The target is a haloacid dehalogenase from Thermofilum.

Target sequence: MAHVYREVKRRAELLEKLELAIPGYRGYKERELRREADRLIREHLLRLLEPAYRDFKSLMPLVAERAEMIQLYSQVQALFDRVIAKLRTASYGYSGFFDAVKIREAELDKLLEYDWSLVSSVEKLAKLAREAAASEPAKLGEALSSLRGELLAFEDLLRKREEILRGVAGGS

Starting minibinder sequence: SNEEEVKMYEYLAKKLMKKGTLSQVKILLQMVEQHLNQMGENDSEEDKEKLKKLIKKIKKYLEENEDDEDDD

Folding the sequences together gives this model.
């Protein structure tokens, strides 16, 4: 019973944080709200990613002075492009998840954890990108490496979230 | 903006053709090609044409200079 109470409390705390960060987000328990929750989290993440990408692009003049950084710069650019493209593309294959009569509570809990982790990660990305845009040329390599690391983590979170959505949709 | 990014690509190409390695210029070519490929109907035709000209210039540079790299 203590284990069950801690899970319910954790779920409520995550939902409260997400609802505060994303107006209208109500999670995935109610079937009719699932598409809206998914749309709202994707739009929220994009709202922070697009300015971060703009801040990152402002580093290009520094690459002209430090040409050895172009490979790392291009890797970060490709990561931004990939994660933004994934968020802009609603998956048609998730209708099994969105329309399911019931979803296991463990899967709902994981999905809330991933959504919160994505919000936290995109806020860190936004901060890193602002700091990079304000940094000295000598710090370019460190700034790009930090962005690359956080973008890889963000992409991994997106992949894990997609696996949950597809796993329910696959229904095996 | 596209206009500012096009100017930056042109500047970076100029710098790399003078003091960069061929590997660095190849990476720039990929970046410019990807940018052009992502441009749509609402983007400036003038900017698209500048990028197309830049791509041709970079490709010509690579063709003219790759034999020198092979000599080592």

Every structure and binding outcome described here is a computational prediction, not a measurement.

The first mutant combines E5Q, L16A and I27A. In the binder's first helix, Glu5 forms a salt bridge with the target's Lys57, and Leu16 rests on target Ala67. Ile27, in the second helix, lies against target Ile70 and Gln71. Together the swaps yield a far looser predicted binder, with no reliable placement on the target. Removing a charge and trimming two hydrophobic side chains may strip away too much, though no single swap can be blamed.

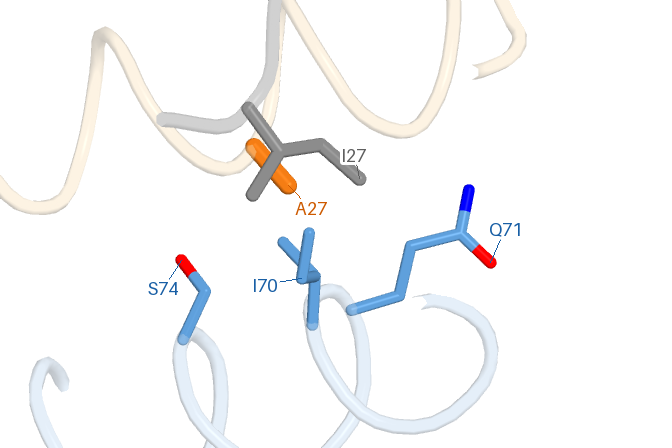
I27A near target Ile70, Gln71 and Ser74, with the old side chain in gray, the new one in orange and target residues in blue. Here and below, any dashes link polar atoms that lie close in one sampled model; the text counts only contacts that most of the models share.

Back on the starting design, I27W alone replaces the isoleucine that meets target Ile70 and Gln71. When it is modeled, the complex is destabilized. The tryptophan reaches target Met60, Val63, Ala64, Ile70 and Tyr73, but the binder shifts. It finds some new contacts, such as Met31 on target Met60, while Tyr11 and Leu12 leave target Ala64 and Leu16 leaves Ala67. The large ring seems to find room at the expense of the first helix's fit.

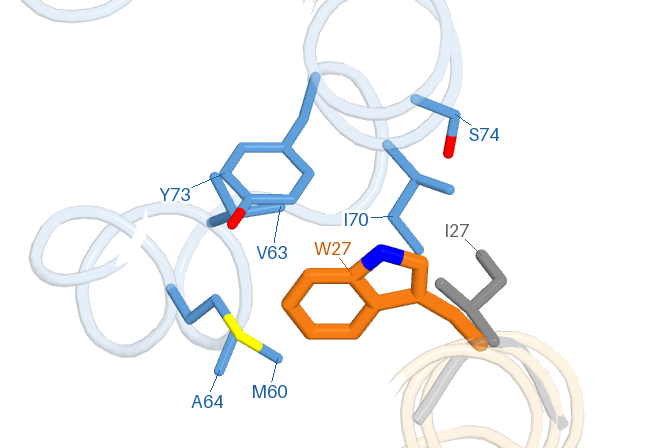
I27W with target Met60, Val63, Ala64, Ile70, Tyr73 and Ser74, the old binder laid onto the new pose.

Y9H, Y11G and L16H all alter the first helix, where Tyr9 touches target Met60, Tyr11 touches Ala64 and Leu16 touches Ala67. If these swaps are made, the binder is expected to bind much worse. The model cannot dock it convincingly. Histidine is a more polar partner for this nonpolar surface, and glycine both removes a side chain and loosens a helix, so any of them could contribute.

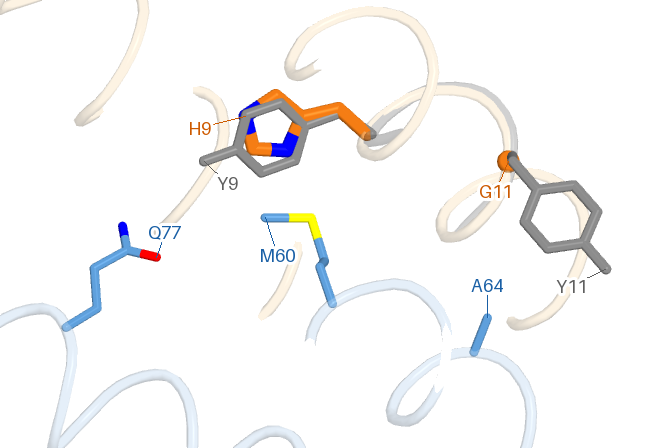
Y9H and Y11G with target Met60, Ala64 and Gln77, the mutant laid onto the earlier design's pose.

The next mutant carries E5L, Q24T and L28V. Glu5 pairs with target Lys57, while in the second helix Gln24 lies on target Ala67 and Ile70, and Leu28 only grazes Ile70. Against the target, this form is predicted to perform far worse than the best design so far. Leu5 still touches Lys57 but cannot form the salt bridge, and Thr24 keeps only Ile70. Added contacts, from Val28 to target Ile70, Met31 to Gln77 and Gln38 to Asp81, do not compensate. The lost charge pair may matter, as may placing two beta-branched residues in one helix.

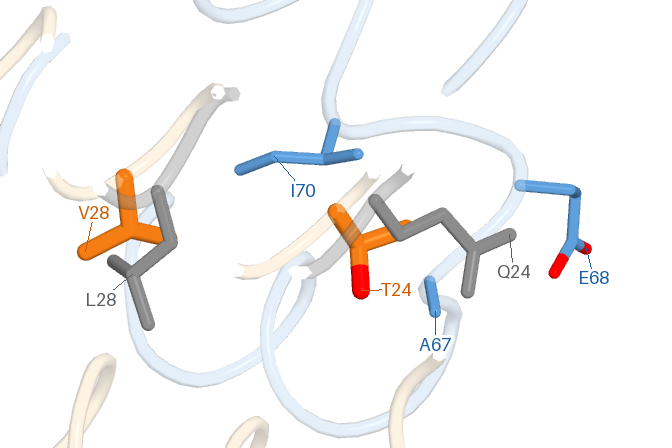
Q24T and L28V near target Ala67, Glu68 and Ile70.

I27P puts proline in place of the second-helix isoleucine lying on target Ile70 and Gln71. The predicted consequence for complex formation is a large loss. Pro27 keeps Gln71 and makes a backbone hydrogen bond to target Ser74, but gives up Ile70. Leu28 settles on Ile70 and Met31 gains target Gln77, yet the Glu5 salt bridge and the contact of Leu16 with target Ala67 disappear. Proline probably distorts the helix and disturbs the rest of the binding face.

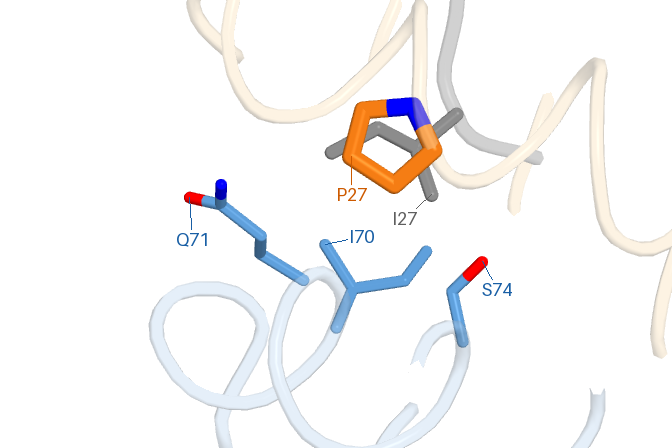
I27P near target Ile70, Gln71 and Ser74.

K15F changes a first-helix lysine that lies across target Ala64. In this mutant, predicted recognition of the target is much poorer than in the best design so far. Phe15 only skims target Ala64 and Ala67, and neighboring Leu16 loses Ala67. A rigid ring apparently cannot follow this surface as the flexible lysine does, and the positive charge is gone too.

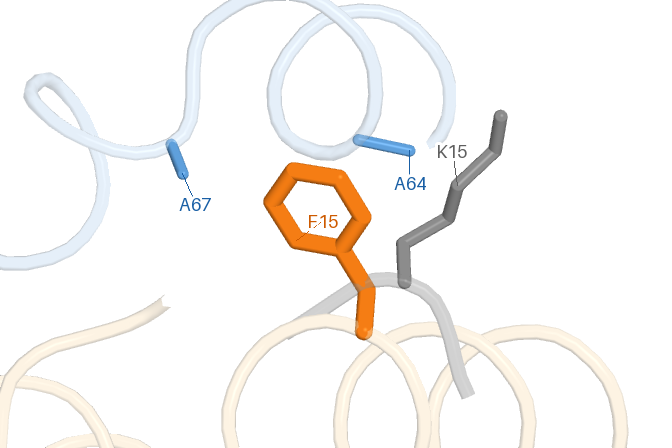
K15F near target Ala64 and Ala67.

K7P, I27L and K53E come together. Binder Lys7, in the first helix, and Lys53, in the third, have no lasting contact with the target, whereas Ile27 meets target Ile70 and Gln71. The set yields a much looser predicted binder, and no dependable docking emerges. Proline within the first helix is a plausible cause, but the charge reversal and the reshaped side chain at position 27 cannot be ruled out.

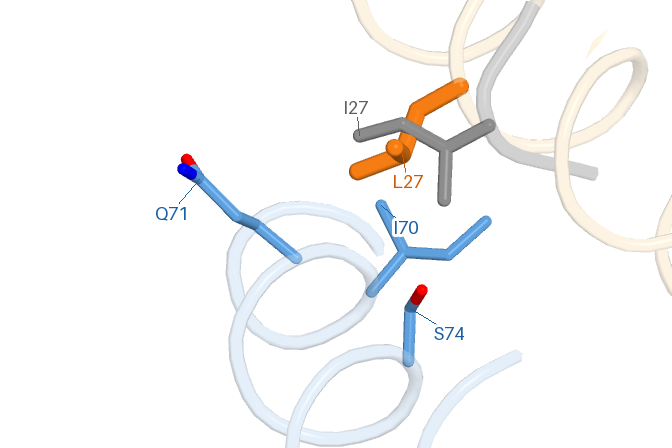
I27L near target Ile70, Gln71 and Ser74.

Another mutant combines E5D, M8L and Q38L. Glu5 makes the salt bridge to target Lys57, Met8 covers target Met60 and Pro61 from the first helix, and Gln38 hydrogen-bonds to target Asp81 from the second. When these swaps are modeled, the complex is stabilized, and the mutant becomes the best design so far. Asp5 preserves the salt bridge, Leu8 keeps Met60 and Pro61, and Leu38 rests against Asp81 without the hydrogen bond. Shorter or less flexible side chains may hold the same partners at lower cost, but the credit belongs to the set.

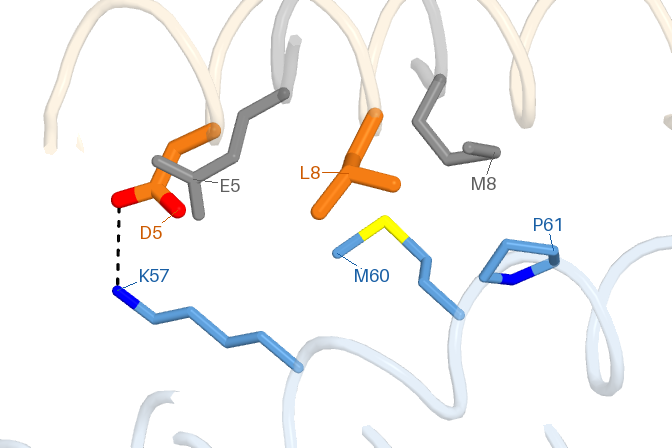
M8L and E5D near target Lys57, Met60 and Pro61.

On this new background, M31W replaces a second-helix methionine that sits among target Ile70, Tyr73 and Ser74. If the swap is made, the binder is expected to bind far worse. No credible bound arrangement is found. The site probably suits a slender, adaptable chain and cannot accommodate a broad indole ring.

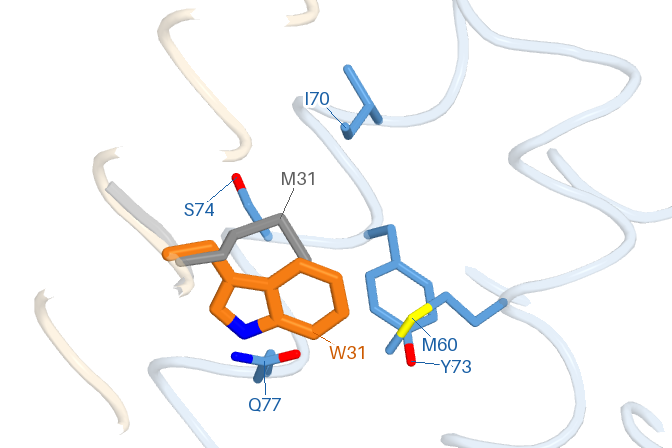
M31W with target Met60, Ile70, Tyr73, Ser74 and Gln77, the mutant laid onto the earlier design's pose.

L28A shortens the second-helix leucine that just brushes target Ile70. Against the target, this form is predicted to perform better than the best design so far, and it takes over that role, keeping E5D, M8L and Q38L. Ala28 likewise hardly reaches Ile70, but Met31 gains a backbone hydrogen bond with target Gln77. A small, helix-favoring residue may let the second helix seat more comfortably. Valine here was part of a mutant predicted to be much worse, but its own effect was never isolated.

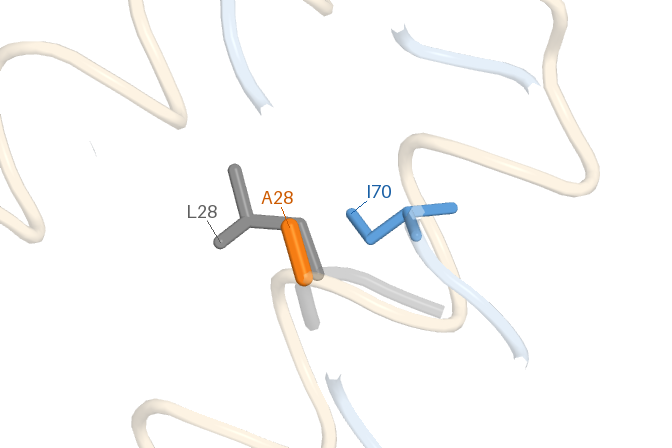
L28A near target Ile70.

E66A removes a charge from the binder's third helix, where Glu66 has no persistent target contact. Complex formation is predicted to be about the same, and the swap is not kept. Ala66 also stays clear of the target, which likely explains the indifference.

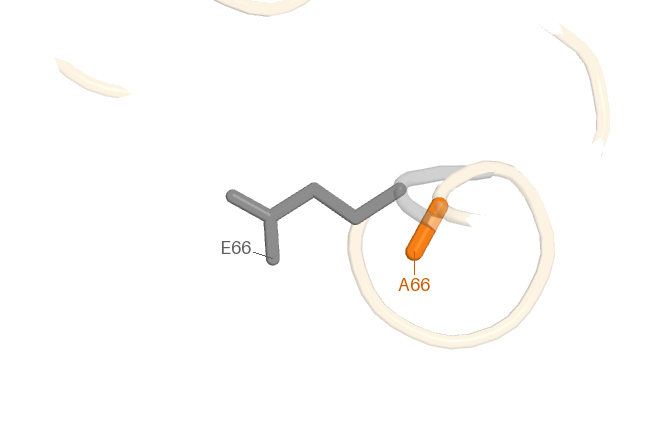
E66A, with no target residue close enough to be drawn.

Y61H alters binder Tyr61, another third-helix residue without a stable target partner. In this mutant, predicted recognition roughly equals that of the best design so far, which stays unchanged. His61 finds no partner either, so the ring's identity seems to matter little to the interface.

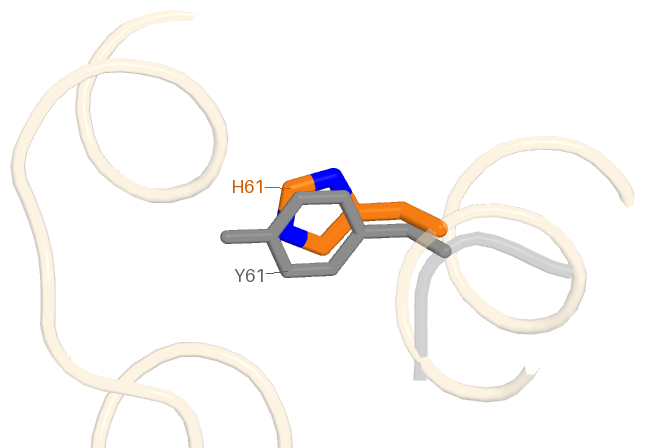
Y61H, with no target residue close enough to be drawn.

S1N, K18A and E66A change the binder's N-terminal loop, first helix and third helix, at residues that do not consistently touch the target. They yield a predicted binder about equivalent to the best design so far and are not carried forward. None of the replacements engages the target, and the opposite charges at positions 18 and 66 appear dispensable as a pair.

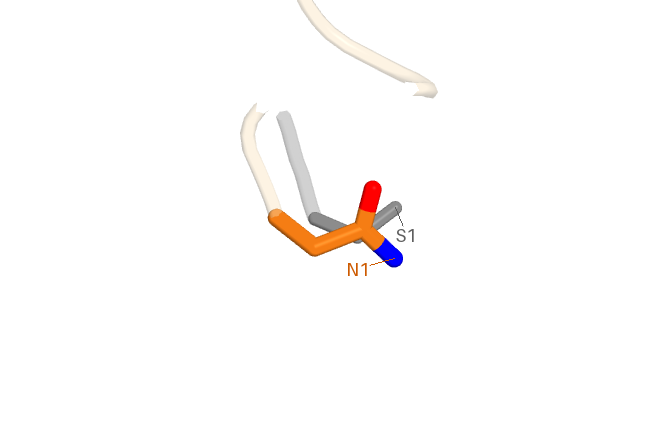
S1N, with no target residue close enough to be drawn.

S1N is next paired with Q34N and D67G. Binder Ser1 and third-helix Asp67 lack regular target contacts, while Gln34, in the second helix, lightly touches target Gln77 and Asp81. When the swaps are modeled, the complex is essentially unaffected, and they are not kept. None of the new residues holds a target contact, and Met31 loses both its packing and its backbone hydrogen bond with Gln77. That bond is therefore unlikely to be the whole explanation for the predicted gain from L28A.

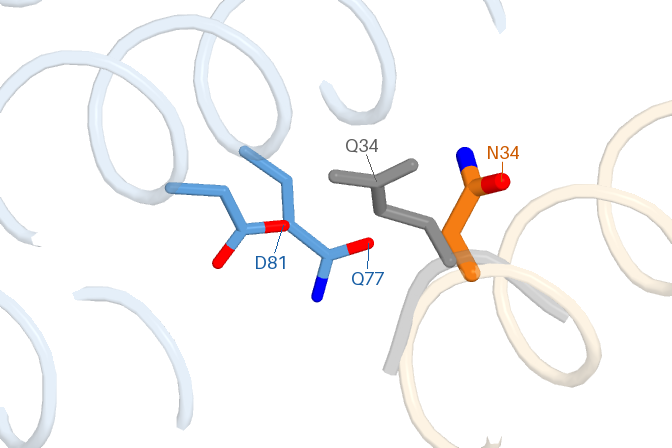
Q34N near target Gln77 and Asp81.

S1N alone changes the terminal serine, which has no settled partner on the target. If it is made, the binder is expected to bind about equally well, so the best design so far stands. Asn1 forms no lasting contact, as might be expected at a loose chain end.

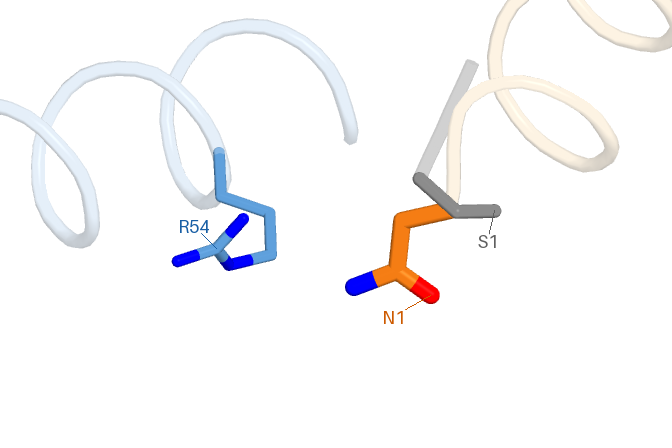
S1N near target Arg54.

The best design overall carries E5D, M8L, L28A and Q38L. It is predicted to bind better than the starting design, and its interface is modeled with confidence.

Final sequence: SNEEDVKLYEYLAKKLMKKGTLSQVKIALQMVEQHLNLMGENDSEEDKEKLKKLIKKIKKYLEENEDDEDDD

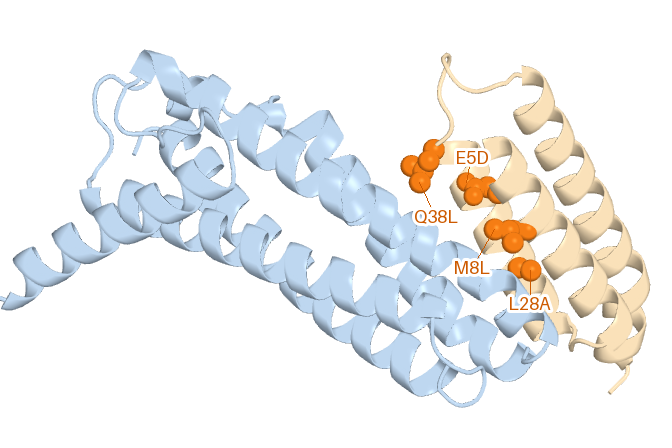
The whole final complex, with the target in pale blue, the binder in pale orange and the side chains that differ from the start as orange spheres.

The predictions favor two binder helices laid over the target's helical, largely nonpolar patch around Met60, Pro61, Ala64, Ala67 and Ile70. On the first helix, Leu8, Tyr9, Tyr11, Leu12 and Leu16 supply the hydrophobic cover. Polar contacts border it in the final model: Asp5 pairs with target Lys57, Tyr9 hydrogen-bonds to Gln77, and Tyr11 and Lys15 both engage Glu65. An acidic residue at position 5 and lysine at 15 are the best-supported choices, although position 5 was never changed alone.

On the second helix, the predictions favor keeping Gln24 against target Ala67 and Ile70, a medium-sized hydrophobic Ile27 against Ile70 and Gln71, and a flexible Met31 among Ile70, Tyr73, Ser74 and Gln77. Position 28 does best as a small alanine, and leucine at 38 is compatible with target Asp81. The models disfavor bulky aromatic rings at 15, 27 and 31 and proline within the contacting helices, and they offer little reward for changing the N-terminus or the third-helix positions 61, 66 and 67.